Biochemist: The starting design is a 77-residue minibinder against the archaeal large ribosomal subunit protein uL13.

Target: MMIIDADGLILGRLASFAAKQALNGEDVIIVNCEKTVVSGSFDNVISKYKRLFDMGHPRYGPFWHRKPDLFVRRIIRGMLPWKKPRGREAFKKIKCYVGFPEQLKGSNPEKLEHFHASKLLTSKQVSVGRICSELGHNGGIKE

Starting design: MDFNERLDDIFYRFYKVATEGSSNDLEAFKKLYEEAENLLREALKSGEMSREDLIQVLALEQMIKERIDEVEEERRN

Predicted complex (target, then binder):
Amino acid sequence: MMIIDADGLILGRLASFAAKQALNGEDVIIVNCEKTVVSGSFDNVISKYKRLFDMGHPRYGPFWHRKPDLFVRRIIRGMLPWKKPRGREAFKKIKCYVGFPEQLKGSNPEKLEHFHASKLLTSKQVSVGRICSELGHNGGIKE
Amino acid sequence: MDFNERLDDIFYRFYKVATEGSSNDLEAFKKLYEEAENLLREALKSGEMSREDLIQVLALEQMIKERIDEVEEERRN
């Protein structure tokens, strides 16, 4: 079992690592999923396609009330060989959480410093929490 | 080809390149980026992909772009 603190980690690197560990039979728990980051160029893409989505059905549809953990988990799913049983079994080993769940207190999460955005990225960053808020059309939905 | 099948194919091929690395990683990433951009544009025009799946295409495209930028930075020394 491996527990990863996603705070400040680059989404693509975190997700591919988690997928690889799960395919090797390791249970992977990811905490602080909302604090995972993507480069700032994603802001431009989000803004462009948000207008296209909003002009269709801006107020209707179930959106993102627990989305940062689901968002990260679904990215990892995409990196698994989903047409095969081993991909589906690996996906069952992935658990994602917003924040740090109480039952994991006292654990020592992996830091994965070489995936940290501060080392190699531009100053522009967007958190998964921000992305989920912008794309989710939460329109005042809290719970 | 089904849009979701194209998404799954690009996604898993990206994973393989990202985790199994080779001397041609940059060209492979650039090809996958072009495929993801084409998928996004076609899916938006058709309206046939769900919103959630379109968000996955956006995320995949950005993740590939980040890897391209990183490899190009590494090659500059």

How does it sit?

Structural biologist: Nothing here is measured; every structure and effect on binding is a model's prediction. The binder's first helix lays Phe11, Tyr12, Phe14 and Tyr15 around target Met79. Its third helix runs from Arg51, against target Phe53, to Glu70, beside target Arg13. Each round changes the parent sequence, meaning the best design so far.

Biochemist: Binder Glu66, on helix three, touches target Val38 and hydrogen-bonds to Ser39. Could you help me understand how Glu66Phe affects recognition?

Structural biologist: Predicted recognition suffers badly, and no reliable pose emerges. Phenylalanine cannot make those hydrogen bonds, which may explain it.

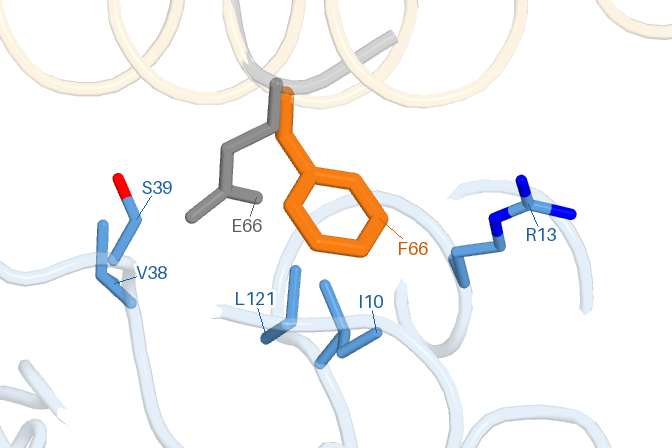
Glu66Phe overlaid on the parent pose, with the old side chain gray, the new one orange, and target residues including Val38 and Ser39 blue. Only one of the repeated predictions is pictured each time, with dashes for its possible hydrogen bonds; the discussion ignores those that don't recur across predictions.

Biochemist: Binder Phe11 touches target Ile75, Gly78 and Met79, while Ile55 on helix three meets target Phe71 and Leu135. Does Phe11Arg + Ile55Phe do anything to binding?

Structural biologist: Yes, it weakens predicted binding. The pose shifts, Arg11 hydrogen-bonds to the backbone of target Gly78, and Phe55 lies among target aromatics including Tyr49 and Trp64. A charge on a greasy patch could be costly, as could the larger ring.

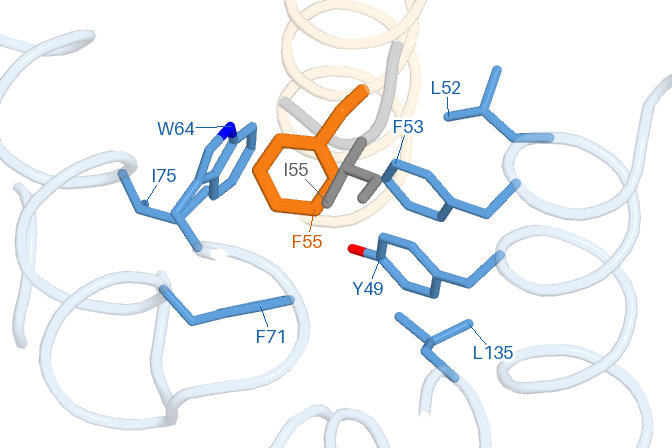
Ile55Phe with target Tyr49, Phe53, Trp64 and Phe71.

Biochemist: On helix three, Leu58 touches target Val45 and Tyr49, Glu61 has no steady partner, and Glu66 bonds to target Ser39. Is Leu58Phe + Glu61Asp + Glu66Trp likely to reinforce the interaction?

Structural biologist: No, the model has it severely undermined, with no trustworthy placement. Another aromatic replacing Glu66 is my suspect, though these changes aren't separated.

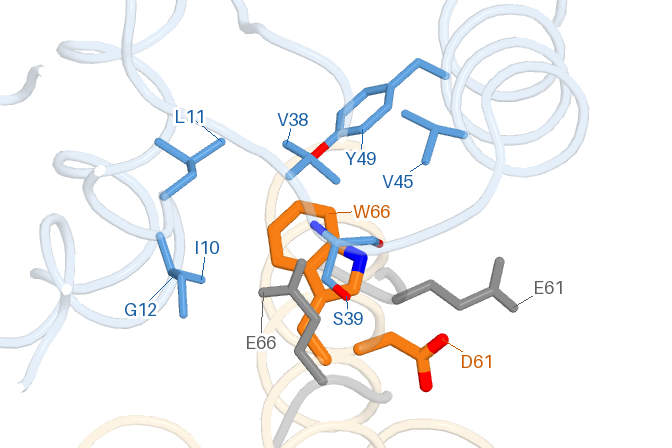
Glu66Trp and Glu61Asp with target Val38, Ser39, Val45 and Tyr49.

Biochemist: Leu40, on the binder's second helix, makes no steady contact; binder Leu54 touches target Phe53, and Glu70 forms a salt bridge with target Arg13. Should I expect Leu40Met + Leu54Phe + Glu70Asp to leave binding intact, or change it?

Structural biologist: Expect a large change for the worse. The pose becomes uncertain, so contacts can't tell us which change is responsible.

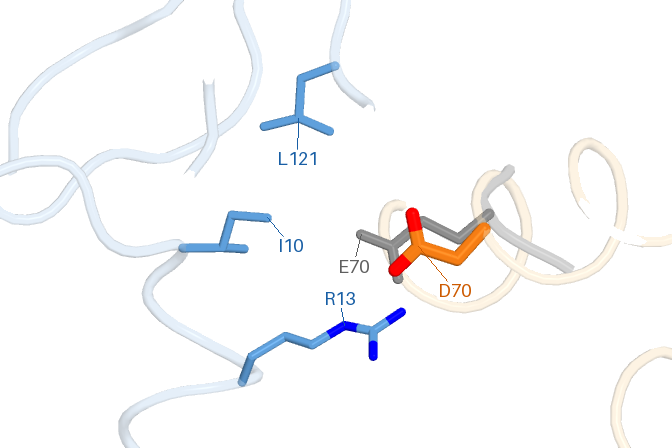
Glu70Asp overlaid on the parent pose, near target Ile10, Arg13 and Leu121.

Biochemist: Leu44 on helix two grazes target Leu52, and binder Glu70 still pairs with target Arg13. Would Leu44Phe + Glu70His compromise the binder's hold?

Structural biologist: Yes, the predicted hold is far weaker, without a dependable pose. Histidine gives up the negative charge and phenylalanine adds bulk, but the cause is unresolved.

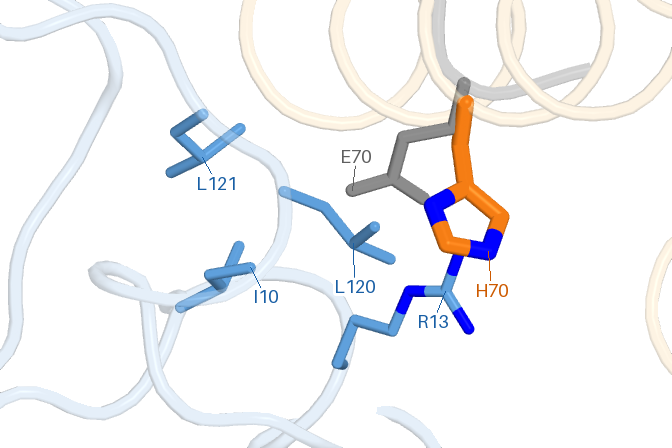
Glu70His overlaid on the parent pose, near target Arg13, Leu120 and Leu121.

Biochemist: Binder Arg51 lies against target Phe53 and Phe63, hydrogen-bonding to His137 and the Leu135 backbone. Is Arg51Lys an improvement over the parent sequence?

Structural biologist: No, it's a big predicted step backward, and the binder finds no convincing position. Lysine keeps the charge, so arginine's flat, hydrogen-bonding guanidinium group is probably what matters.

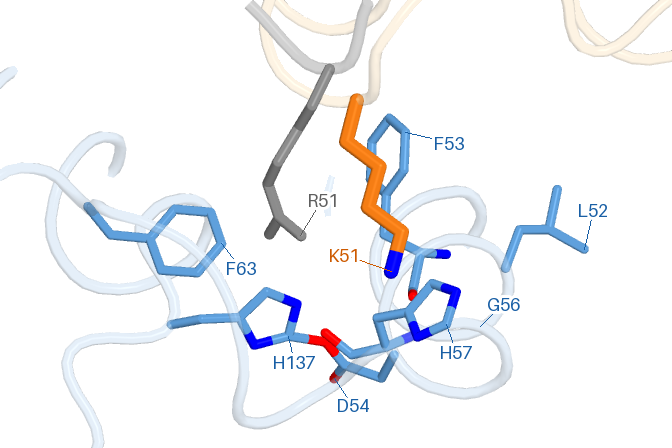
Arg51Lys overlaid on the parent pose, near target Phe53, Phe63 and His137.

Biochemist: Binder Tyr15 covers target Ser16, Ala19, Lys20, Leu23 and Met79, and Arg51 has those same partners. How does Tyr15Lys + Arg51Gln affect recognition?

Structural biologist: Modelled recognition suffers greatly. In a shifted pose, Lys15 keeps only target Ser16 and Met79, while Gln51 hydrogen-bonds to target His57 and the backbones of Leu52 and Phe53. Those bonds apparently can't make up for what is lost.

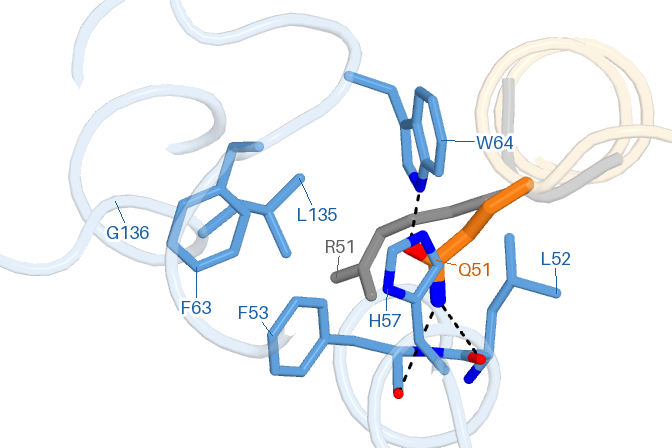
Arg51Gln with target Leu52, Phe53 and His57.

Biochemist: Does Tyr15Gly alone, taking the ring off that patch around target Ala19, do anything to binding?

Structural biologist: Yes, computed binding weakens sharply, and no clear pose remains. Glycine has no side chain to cover the patch and may also loosen the helix.

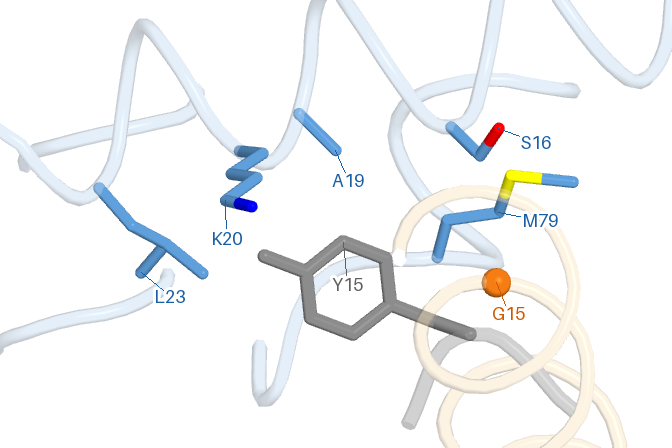
Tyr15Gly with target Ser16, Ala19, Lys20, Leu23 and Met79.

Biochemist: Binder Asp53 pairs with target Arg74, just along the helix from Arg51 and its hydrogen bonds. Is Arg51Leu + Asp53Glu likely to reinforce the interaction?

Structural biologist: No, it's predicted to be badly undermined, with the placement unresolved. Leucine can't supply arginine's hydrogen bonds, a plausible cause, although Asp53Glu may contribute.

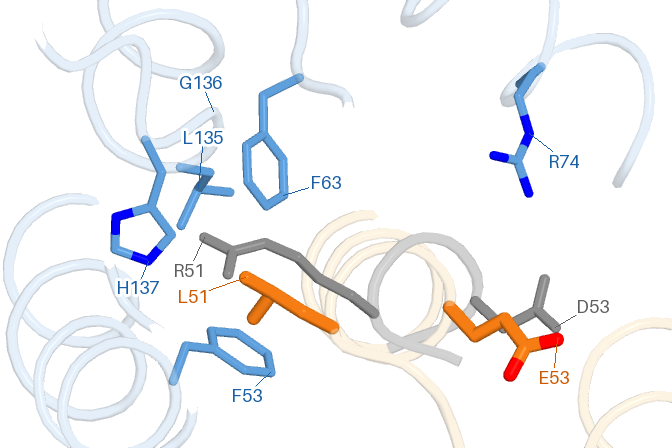
Arg51Leu + Asp53Glu overlaid on the parent pose, near target Phe53, Arg74 and His137.

Biochemist: Ala59 on helix three just brushes target Phe42, Phe71 and Ile75. Should I expect Ala59Ile to leave binding intact?

Structural biologist: No, predicted binding is far worse, and the model can't settle on a pose. A larger side chain may not fit there. The starting design remains the parent sequence.

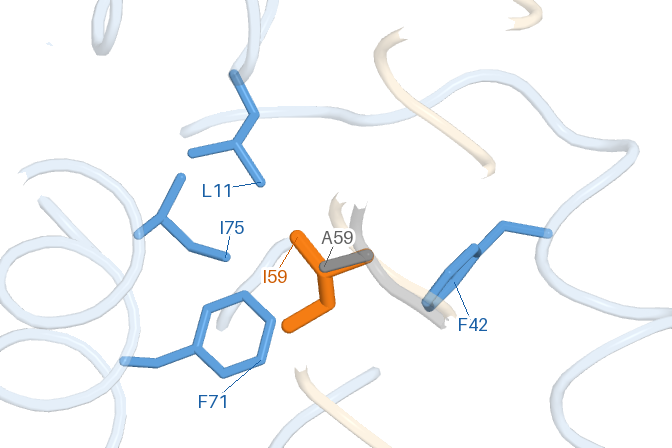
Ala59Ile overlaid on the parent pose, near target Phe42, Phe71 and Ile75.

Biochemist: Late in helix three, Glu70 has its bridge to target Arg13, and Glu73 has no steady partner. Would Glu70Gln + Glu73Tyr compromise the hold?

Structural biologist: Unlikely; the predicted hold tightens, and this becomes the parent sequence. The pose shifts, Gln70 only skims target Arg13, Lys119 and Leu120, and Tyr73 rests on target Leu121. The new hydrophobic contact may outweigh the lost bridge, but neither change is tested alone.

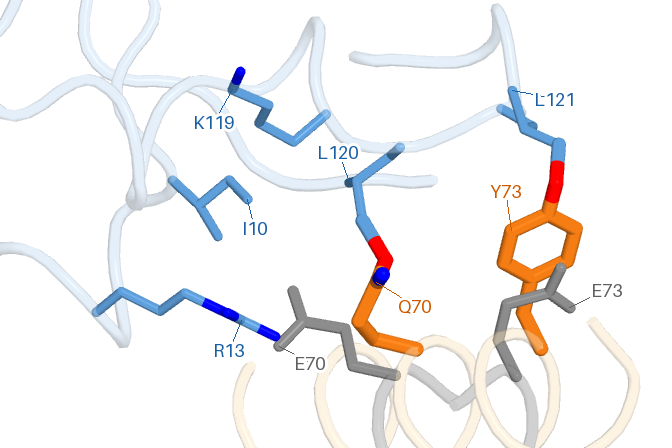
Glu70Gln + Glu73Tyr with target Arg13, Lys119, Leu120 and Leu121.

Biochemist: Binder Ala18 on helix one and the terminal Asn77 lack steady contacts, while Gln70 skims target Arg13. Is Ala18Phe + Gln70Glu + Asn77His an improvement over the new parent sequence?

Structural biologist: No, the model calls it a step backward. Phe18 meets target Arg13 and Ser16, Glu70 regains its salt bridge, and His77 finds no partner. The added contacts don't explain the decline.

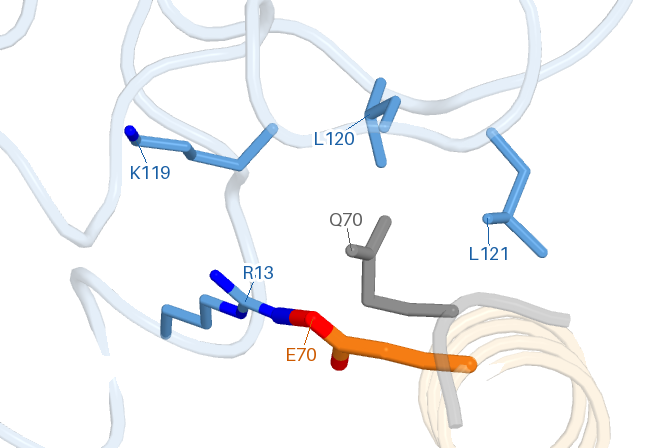
Gln70Glu with target Arg13, Lys119, Leu120 and Leu121.

Biochemist: Binder Phe11 still sits on target Ile75, Gly78 and Met79. I wonder what Phe11Met does to recognition.

Structural biologist: Predicted recognition improves, so the change is carried forward. Met11 keeps target Gly78 and Met79, and elsewhere binder Glu66 gains a salt bridge with target Arg13. A flexible, uncharged side chain may fit this surface better than a rigid ring.

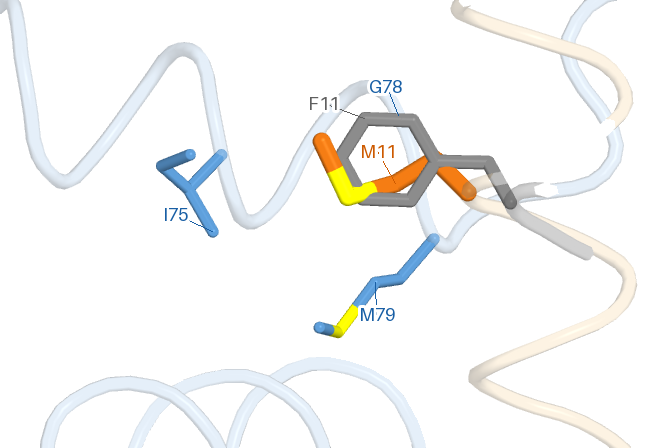
Phe11Met with target Ile75, Gly78 and Met79.

Biochemist: Binder Leu58 now leans on target Tyr49. Does Leu58Ile do anything to binding at all?

Structural biologist: Not really, it's about neutral in the model, so leucine stays. Isoleucine touches the same tyrosine, and presumably offers much the same greasy surface.

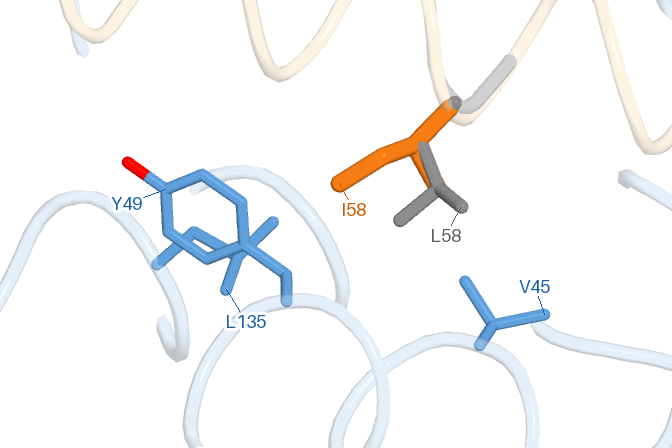
Leu58Ile with target Val45, Tyr49 and Leu135.

Biochemist: Asp8 on helix one grazes target Gly78; on helix three, Gln56 touches target Arg74 and Leu58 touches target Tyr49. Is Asp8Glu + Gln56Phe + Leu58Phe likely to reinforce the interaction?

Structural biologist: Yes, it's predicted to be reinforced, and all three enter the parent sequence. Glu8 forms salt bridges with target Arg74 and Arg77. Phe56 nestles against target Trp64, Phe71, Arg74 and Ile75, and Phe58 against target Lys48, Tyr49 and Leu52. Longer acidic reach and fuller hydrophobic packing could both help, though I can't divide the credit. Phe58's presence here also suggests it wasn't the main problem in round three.

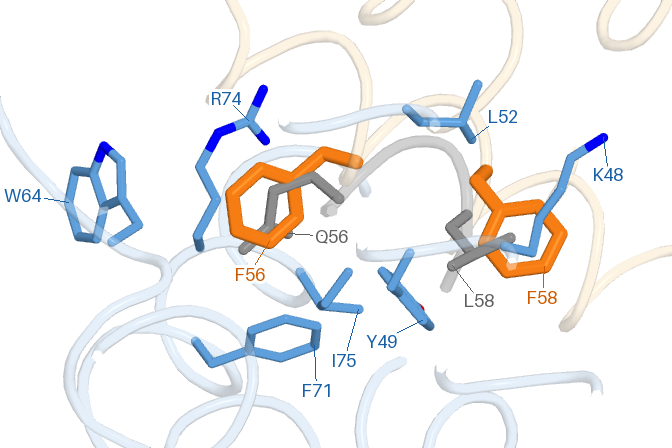
Gln56Phe and Leu58Phe with target Tyr49, Leu52, Trp64 and Phe71.

Biochemist: Binder Glu8 has those bridges, Leu40 now touches target Leu52, and Arg51 lies along target Phe53, Gly56, His57 and Pro58. Should I expect Glu8Lys + Leu40Phe + Arg51Phe to leave binding intact, or change it?

Structural biologist: Change it, much for the worse in the prediction. Lys8 moves to target Trp82, Phe40 has no steady contact, and Phe51 turns to target Tyr49 and Leu135. Reversing the charge beside the target's arginines and losing binder Arg51 are both plausible causes.

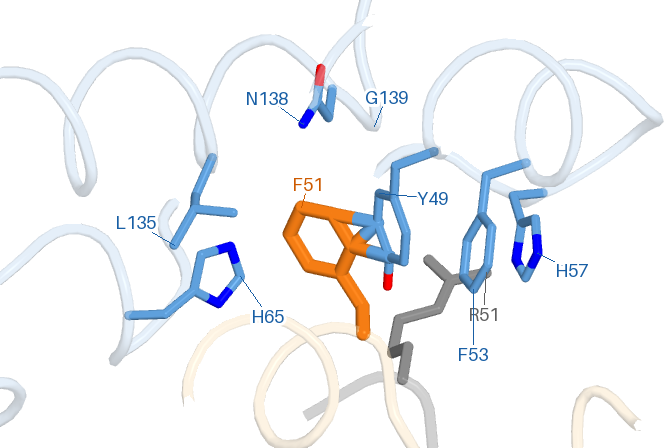
Arg51Phe with target Tyr49, Phe53, His57 and Leu135.

Biochemist: Binder Tyr15 still covers its patch, Ala59 brushes target Tyr49 and Ile75, and Gln70 skims target Arg13, Lys119 and Leu121. Would Tyr15Gly + Ala59Met + Gln70Glu compromise the hold?

Structural biologist: Yes, the modelled hold is severely compromised. Gly15 scarcely reaches the target, although Met59 meets target Val38, Tyr49 and Phe71, and Glu70 recovers its bridge. Since Tyr15Gly is so damaging alone, it probably accounts for much of this.

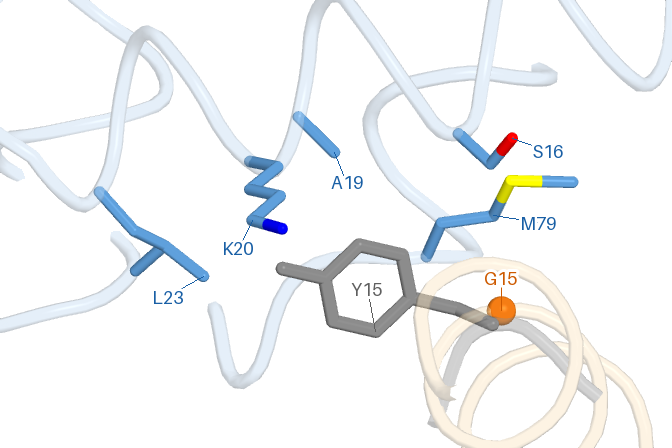
Tyr15Gly with target Ser16, Ala19, Lys20, Leu23 and Met79.

Biochemist: Which design comes out best overall?

Structural biologist: The one from round fifteen, carrying Asp8Glu + Phe11Met + Gln56Phe + Leu58Phe + Glu70Gln + Glu73Tyr. It is predicted to bind far better than the start, with a confidently modelled interface.

Final design: MDFNERLEDIMYRFYKVATEGSSNDLEAFKKLYEEAENLLREALKSGEMSREDLIFVFALEQMIKERIDQVEYERRN

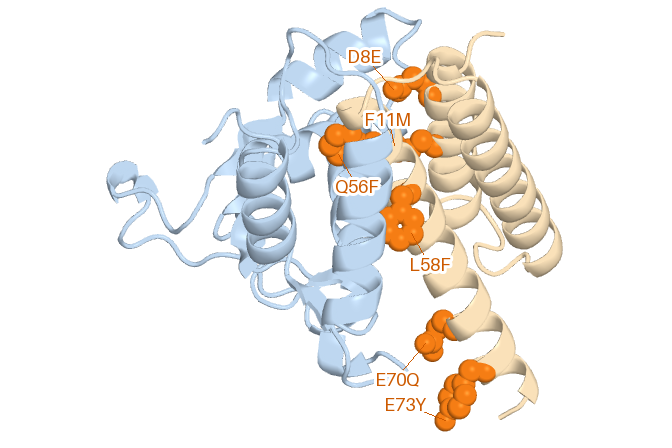
The final complex, with the target pale blue, the binder pale orange, and side chains that differ from the start as orange spheres.

Biochemist: So what does this target want from a binder?

Structural biologist: The predictions favor keeping two binder anchors: Tyr15, spread over the patch around target Ala19 and Met79, and Arg51, against target Phe53 and the adjoining loop. At binder position 11 they prefer flexible, nonpolar methionine.

They also favor two sets of binder changes, each supported only as a group. One puts phenylalanines at 56 and 58 against the target's aromatic surface, with glutamate at 8 reaching target Arg74 and Arg77. The other pairs neutral glutamine at 70 with tyrosine at 73, on target Leu121.

In the binder, they argue against glycine at 15, replacing Arg51 even with lysine, extra bulk at 59 and aromatics at 66. Positive charges at 8 and 11 look unfavorable too, though both appear only alongside other changes.